Side-chain swaps in a minibinder against Dongia phosphoglycolate phosphatase

How does a small protein grip a helical surface where greasy side chains lie among charged ones? Covering nonpolar groups generally pays, but taking water away from a charge is costly unless a partner replaces it. This site on phosphoglycolate phosphatase from Dongia poses that problem to a 63-residue minibinder. Every structure and every effect on binding described here comes from computation rather than experiment.

The target sequence is: MARRQYLVFDLDGTLIDSAPDIADAVNVLLGELGRAPLELAAVKRMIGDGAPVLLERALAAAGIQEAAAGFMPRFKVFYEAASTRRTVLYPKVRESLEGFRREGRRLALCTNKPKAATELVLRHFGLVELFAAIIGGDSLPQRKPAREPLLAAIAAAGGDDAAPECALMIGDSYTDLATARAAAIEAVIIPSGYGRPADAAEQGAYHEVARFADLPPLIERLDRT

The starting binder is: MRVFVRREAMEGGNAAAFFKAFREGNVIFSDDEDKEVDPGEWLELTADEVARFMDELLEARRR

A model of the two together, with the target as the first chain:
């Protein structure tokens, strides 16, 4: 029965609805390459595995065979510039994060979003001070679903890597679930974001809530078990 | 990320000029907060300015 002291969050699709801004960055680049824009729904399905993978998927969907690496410098400019234009917090995110902090919990980010863009978003919403640690997609050589970013987020927030029962990974996608499992950390998935978890039967148990607002009562229940 | 565009490439100061400069290699981007450029040759753009140019381009394409 361990208190869930360390709460580690994904960003895109979990705390923020960033897909309209990300789609703008993608579609500016594709337009410069003479291609039709991708629909918002298609771009949503590409988010979660980091900006290089997002760009690979977008180029492939547009029929562009050149490697994403050659376009990354341009794309990164657009991606970063668009980080806060239409991006919004999901309902009750601010209130819930503030509540967790008042309870004395330590909050961290573990996101495949580049760190510079992550910091722009957090400053825009006035949330920087709530997070004890920020691990972005370019903070380490490894990205999610590798375990290292999650373990680094917990350690930087003051957690002991050897006490996995005190931490939760909260995300919206298979990548978050896979990361938590690779790190032997309990996961909570909010499937209303951009991705879908893998079949729970194959991946073991995880907790699921329909909305971010359902997270505080779930964590209270978990603390009692 | 800091963004610099060659001043002479920004004829008209609009989205078309910016994206043309990007295609022609007249834009520098840097993660170095201490980077120095000749302000007589290079214009530093803010993220808001780049985003505005992106909006102008996307809006023009919707017509």
């Amino acid at each position: 029965m361990a208190r869930r002291q360390y709460l580690v969050f994904d960003l895109d699709g979990t705390l923020i609805d960033s897909a309209p801004d990300i789609a703008d960055a993608v579609n500016v680049l594709l337009g410069e390459l003479g291609r039709a824009p991708l629909e918002l729904a298609a771009v949503k399905r590409m988010i979660g595995d980091g900006a290089p993978v997002l760009l690979e998927r977008a180029l492939a969907a547009a029929g562009i065979q050149e490697a994403a690496a050659g376009f990354m410098p341009r794309f990164k400019v657009f991606y970063e510039a668009a980080s806060t234009r239409r991006t919004v917090l999901y309902p009750k995110v601010r209130e819930s994060l503030e509540g967790f902090r008042r309870e004395g919990r330590r909050l961290a980010l573990c996101t495949n979003k580049p760190k510079a863009a992550t910091e722009l978003v957090l400053r825009h919403f006035g949330l920087v001070e709530l997070f004890a640690a920020i691990i972005g997609g370019d903070s380490l050589p490894q990205r999610k679903p590798a375990r290292e970013p999650l373990l680094a987020a917990i350690a930087a927030a003051g957690g002991d890597d050897a006490a996995p029962e005190c931490a939760l990974m909260i995300g919206d996608s298979y990548t978050d679930l896979a990361t938590a499992r690779a790190a032997a950390i309990e996961a909570v998935i909010i499937p209303s974001g951009y991705g879908r978890p893998a079949d729970a039967a194959e991946q073991g148990a995880y907790h699921e809530v329909a909305r971010f607002a359902d997270l505080p009562p779930l964590i209270e229940r978990l603390d009692r078990t | 990320m800091r963004v610099f565009v060659r001043r002479e490439a920004m004829e008209g100061g609009n989205a078309a000029a910016f994206f043309k400069a990007f295609r022609e290699g007249n834009v520098i981007f840097s993660d170095d907060e201490d980077k120095e450029v000749d302000p007589g040759e290079w214009l530093e753009l803010t993220a808001d300015e780049v985003a505005r140019f992106m909006d102008e381009l996307l809006e023009a394409r919707r017509r």

Each trial makes one or more swaps in the incumbent, the best design so far, and is judged against it.

Trial 1 is F19R. Phe19, in the binder's first helix, rests against the target's Val28, Glu32 and Phe78. The change is predicted to decrease affinity for the target. The variant cannot be placed reliably, so its contacts are unknown. Arginine could in principle pair with Glu32, but a charge is probably a poor substitute for a ring beside Val28 and Phe78.

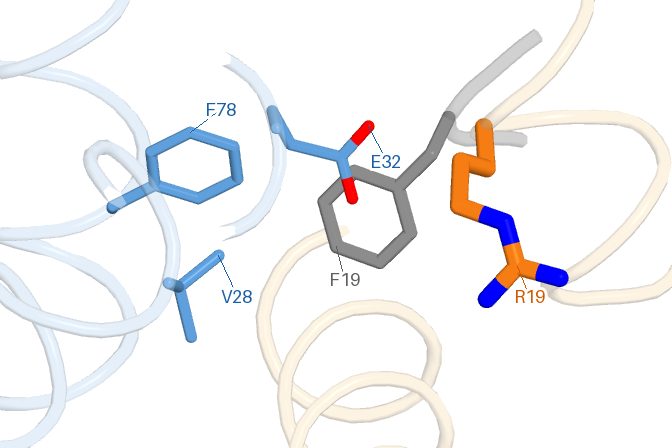
F19R is shown with the old side chain in gray, the new one in orange, and target residues Val28, Glu32 and Phe78 in blue. Here and below, any dashes link polar atoms that lie close in one sampled model; some don't hold up in repeat predictions, and the text doesn't count them.

Trial 2 combines M1K and V3M. The binder's Met1, in a loop, touches target Lys76 and Val77 and makes a backbone hydrogen bond to Glu80, while Val3, on the binder's first strand, also meets Val77. Applied to the incumbent, the pair is computed to disfavor binding. No dependable pose emerges. The new lysine may repel Lys76, or the longer methionine may crowd Val77, but the two effects cannot be separated.

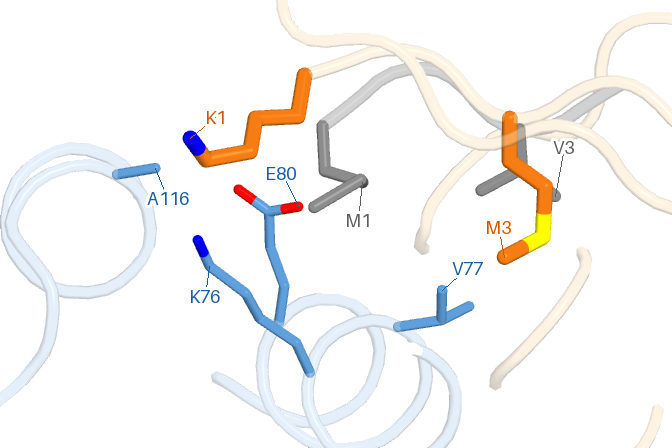
M1K and V3M are laid onto the earlier design's pose, with target Lys76, Val77, Glu80 and Ala116.

Trial 3, F19K, replaces the binder ring that lies against target Val28, Glu32 and Phe78 with lysine. Predicted binding is worse than the incumbent's. The geometry is uncertain, but lysine, like arginine, would bring a flexible, charged chain to a largely nonpolar spot.

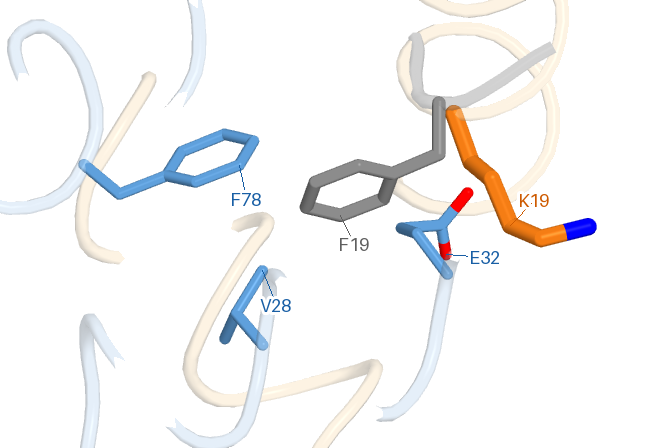
F19K is laid onto the earlier design's pose, with target Val28, Glu32 and Phe78.

Trial 4 joins F19R to R23K. Binder Arg23, a helical turn beyond Phe19, forms a salt bridge with target Glu32, which Phe19 also touches. This variant is expected to bind less avidly than the incumbent. Its placement is unresolved, and because F19R is unfavorable alone, the result says little about lysine at position 23.

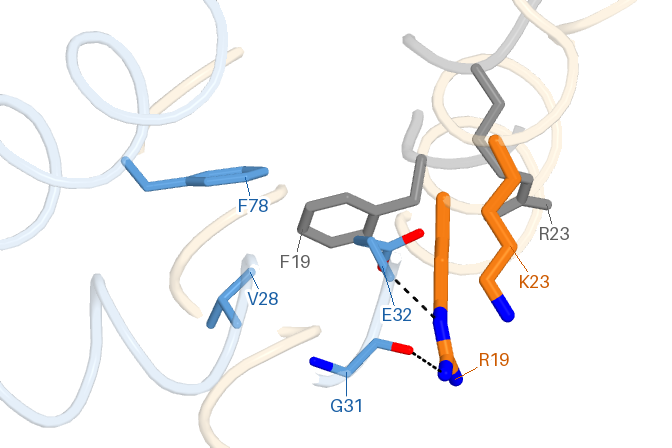
F19R and R23K appear with target Val28, Gly31, Glu32 and Phe78.

Trial 5, F19H, puts a different ring where binder Phe19 meets target Val28, Glu32 and Phe78. Relative to the incumbent, it weakens the modelled association. There are no trustworthy contacts to inspect, though histidine is smaller and more polar than phenylalanine and presumably covers the patch less well.

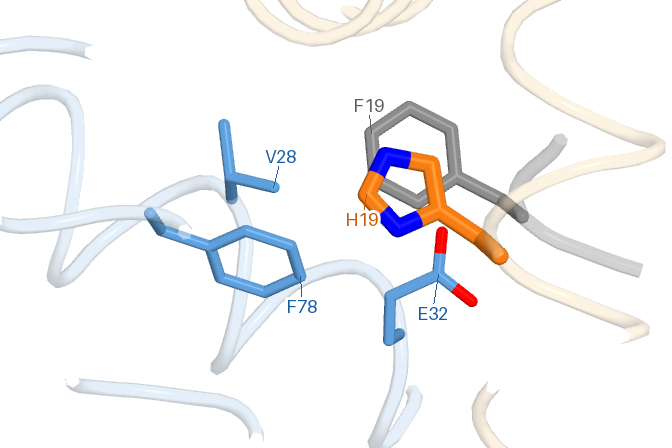
F19H appears with target Val28, Glu32 and Phe78.

Trial 6, F19Y, keeps the ring that touches those same target residues and adds a hydroxyl. The change lowers predicted affinity, again without a clear pose. The hydroxyl may lack room or a hydrogen-bond partner. All four replacements are more polar than phenylalanine, which suggests that this position needs a thoroughly nonpolar side chain.

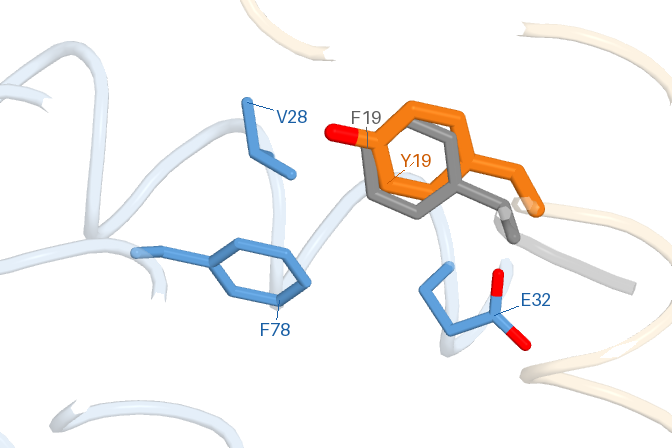
F19Y appears with target Val28, Glu32 and Phe78.

Trial 7 is M54F, in the binder's second helix, where Met54 nestles against target Ala25, Val28 and Phe78. The swap is predicted to disfavor binding. The bound arrangement is in doubt, but since both residues are hydrophobic, shape is the likely issue: methionine can bend into a space that a rigid ring may not fit.

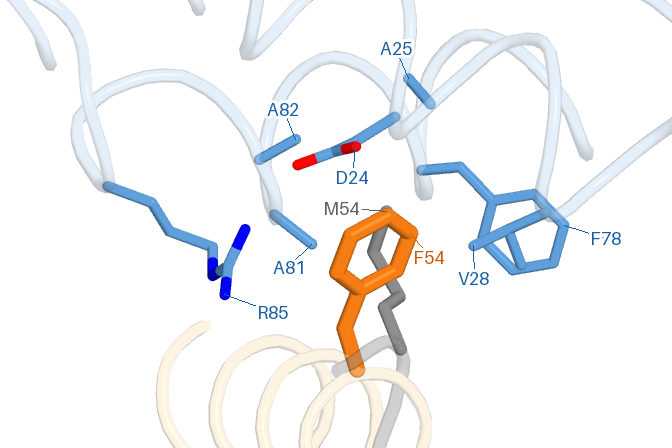
M54F appears with target Asp24, Ala25, Val28, Phe78, Ala81, Ala82 and Arg85.

Trial 8, D55R, reverses a charge on the same helix. Binder Asp55 forms a salt bridge with target Arg85 but also sits near the like-charged Asp24 of the target. Computed binding is on par with the incumbent's, so the starting design stays. Arg55 only grazes Arg85. Elsewhere, binder Phe22, Leu57 and Leu58 gain contacts with target Glu32, Val28 and Arg85, respectively, while binder Met1 loses its Lys76 contact and Glu80 hydrogen bond, and binder Val50 leaves target Ala81. With opposite target charges nearby, either sign at position 55 may be a compromise.

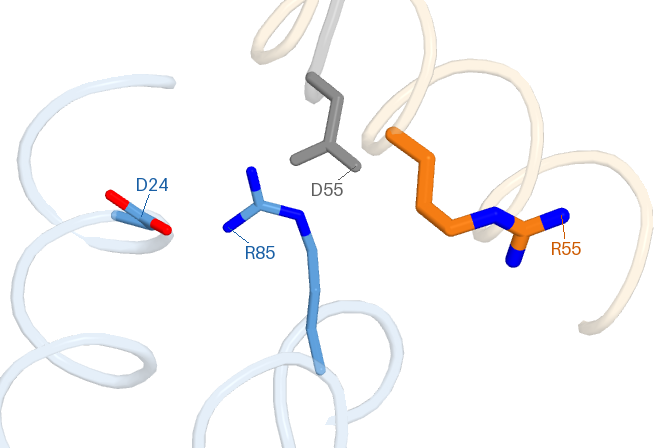
D55R appears with target Asp24 and Arg85.

Trial 9 pairs V3A with R23W. Binder Val3 touches target Val77, and binder Arg23 pairs with target Glu32. The variant is expected to bind less avidly than the incumbent, and it has no reliable pose. Alanine offers less packing surface and tryptophan cannot make a salt bridge, so either swap, or both, could be responsible.

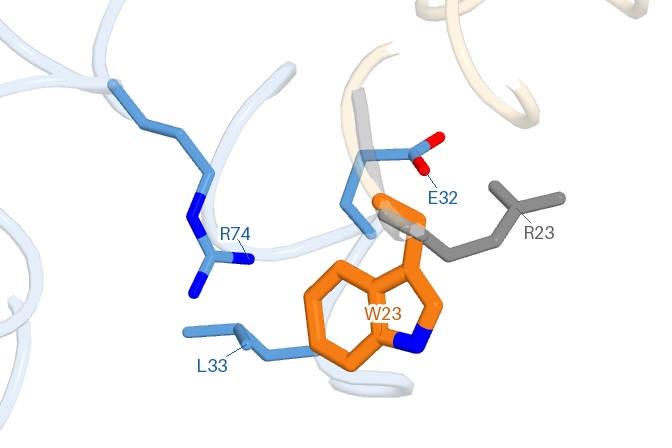
R23W is laid onto the earlier design's pose, with target Glu32, Leu33 and Arg74.

Trial 10 is A47L. Ala47, in the binder's second helix, makes only glancing contact with target Ala81. Relative to the incumbent, the swap greatly strengthens the predicted association, and it is carried forward. Leu47 lies against both Glu80 and Ala81 of the target, probably filling space that alanine leaves open. Binder Met1 trades its hydrogen bond to Glu80 for packing there. The gain comes even though binder Asp31 approaches the like-charged Glu80, binder Val3 leaves Val77, and binder Arg61 loses its salt bridge to Glu32.

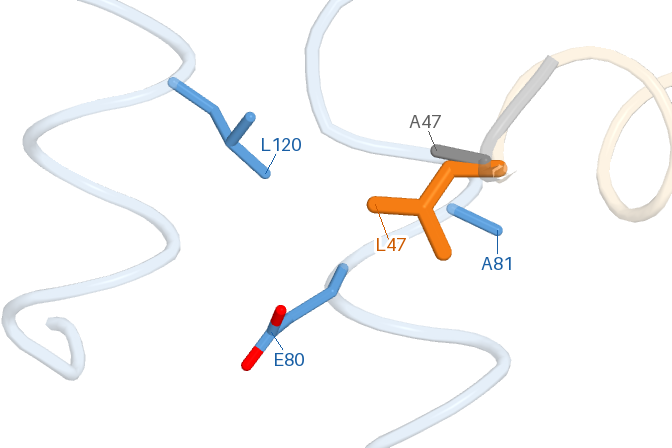
A47L appears with target Glu80, Ala81 and Leu120.

Trial 11 makes M54R in the new incumbent, replacing the methionine that in the starting design contacts target Ala25, Val28 and Phe78. The change sharply decreases predicted affinity. No credible pose results, but burying a charge among those nonpolar residues would be costly. Together with M54F, this suggests that position 54 is sensitive to both shape and polarity.

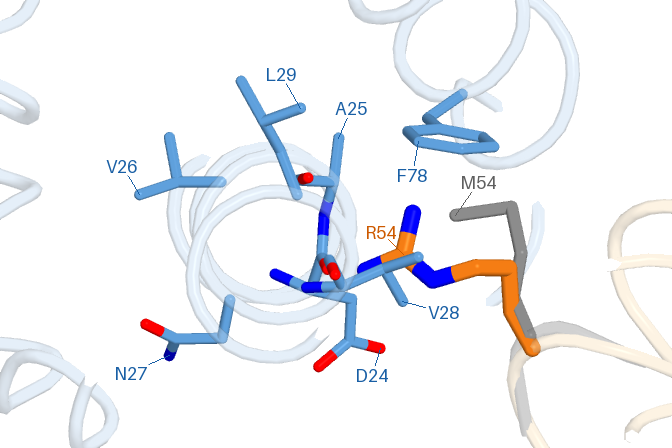
M54R is laid onto the earlier design's pose, with target Asp24, Ala25, Val26, Asn27, Val28, Leu29 and Phe78.

Trial 12 is F22I. In the incumbent, Phe22 of the first helix leans on target Arg74, Val77 and Phe78. The swap is computed to favor binding and is kept. Ile22 contacts target Glu32 instead. Binder Met1 reaches target Pro73 and recovers its hydrogen bond to Glu80, and Val3 returns to Val77. Binder Asp31 is no longer close to Glu80, but loses a salt bridge to target Lys76, as binder Arg23 does with Glu32. The smaller side chain may let the binder settle differently, so that the benefit arises away from the swap itself.

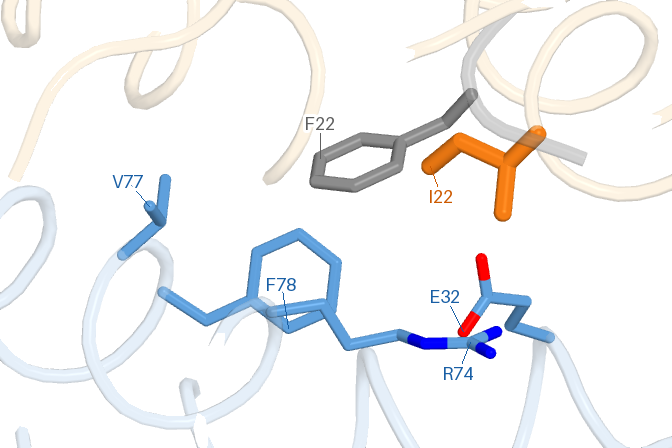
F22I appears with target Glu32, Arg74, Val77 and Phe78.

Trial 13 combines A16D and A51W. Ala16, in the binder's first helix, has no lasting contact with the target, while Ala51, in its second, touches target Ala81 and Arg85. Predicted binding is better than the incumbent's, and both swaps are carried forward. Asp16 likewise finds no consistent partner, whereas Trp51 spreads across target Asp24, Ala81, Ala82 and Arg85. Binder Asp48 takes over from Asp55 in pairing with Arg85, and Leu47 renews its contact with Glu80. The broad tryptophan ring is a plausible cause, but neither swap is tested alone.

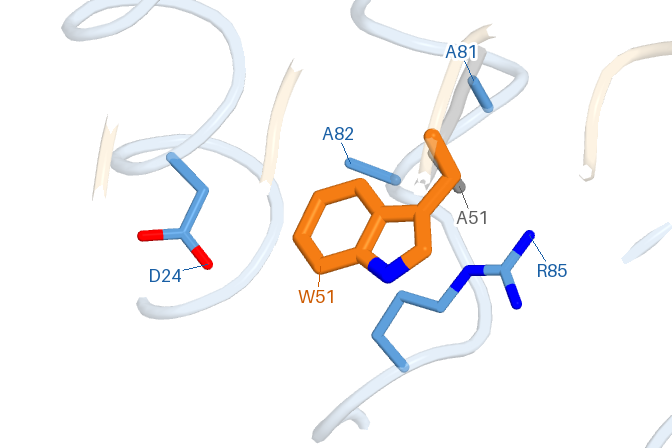
A51W appears with target Asp24, Ala81, Ala82 and Arg85.

Trial 14, W51P, puts proline in place of the binder tryptophan covering target Asp24, Ala81, Ala82 and Arg85. The variant is expected to bind far less avidly than the incumbent. Pro51 reaches only Ala81, and binder Met1 and Leu47 let go of target Glu80. Binder Asp55 regains its bridge to Arg85 and Leu57 meets target Gly31, evidently too little to compensate. Proline also lacks the backbone hydrogen that helices use, so lost packing and helix distortion may both contribute.

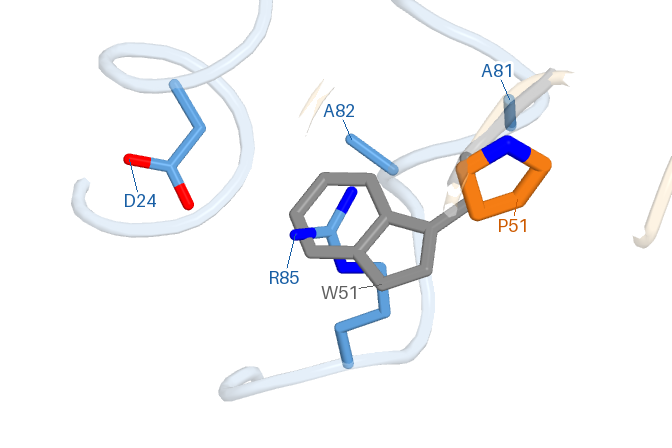
W51P appears with target Asp24, Ala81, Ala82 and Arg85.

Trial 15 is D48E. Asp48, in the binder's second helix, forms a salt bridge with target Arg85. Relative to the incumbent, the swap leaves the modelled association about the same, and it is not kept. Glu48 makes the same bridge, suggesting that the pairing tolerates either length of acidic side chain.

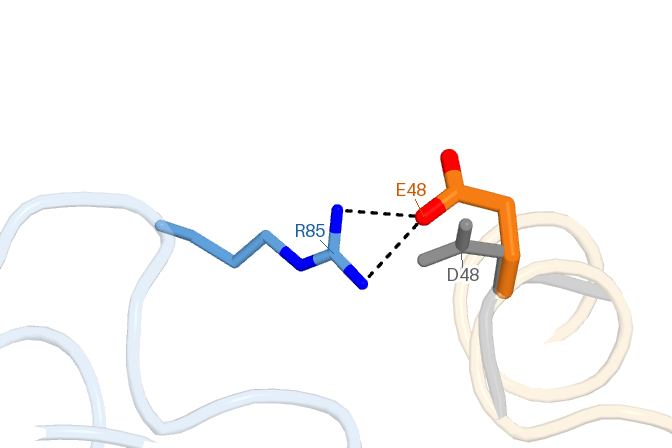
D48E appears with target Arg85.

The best design overall carries A16D, F22I, A47L and A51W. It has a confidently modelled interface and is predicted to bind far better than the start. Its sequence is: MRVFVRREAMEGGNADAFFKAIREGNVIFSDDEDKEVDPGEWLELTLDEVWRFMDELLEARRR

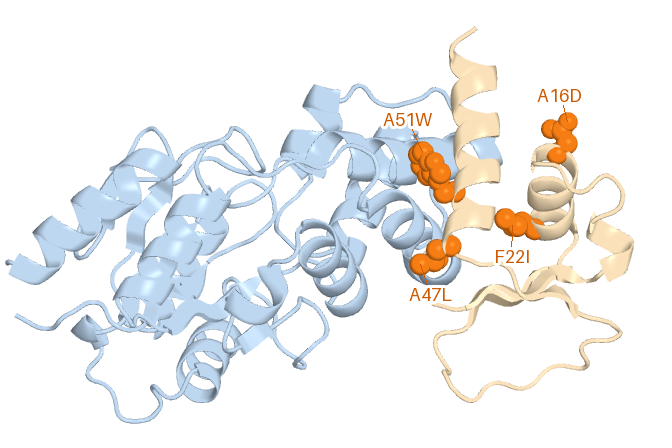
The final complex shows the target in pale blue and the binder in pale orange, with side chains that differ from the start as orange spheres.

Against this target, the predictions favor a nonpolar center, with binder Phe19 and Met54 over target Val28 and Phe78. They favor extending that cover along the target helix from Glu80 to Arg85, with leucine at binder position 47 and tryptophan at 51, the latter tested only alongside Asp16. Larger is not always preferred, since isoleucine outranks phenylalanine at 22. In the final model, binder Met1, Val3 and Phe29 gather around target Val77, and binder Leu58 covers target Asp24, Asn27 and Val28. The charges near target Arg85 look more forgiving, with either acid serving at binder position 48, and aspartate or arginine at 55. What the predictions advise against is a charged or more polar residue at 19, a rigid ring or a positive charge at 54, and proline at 51.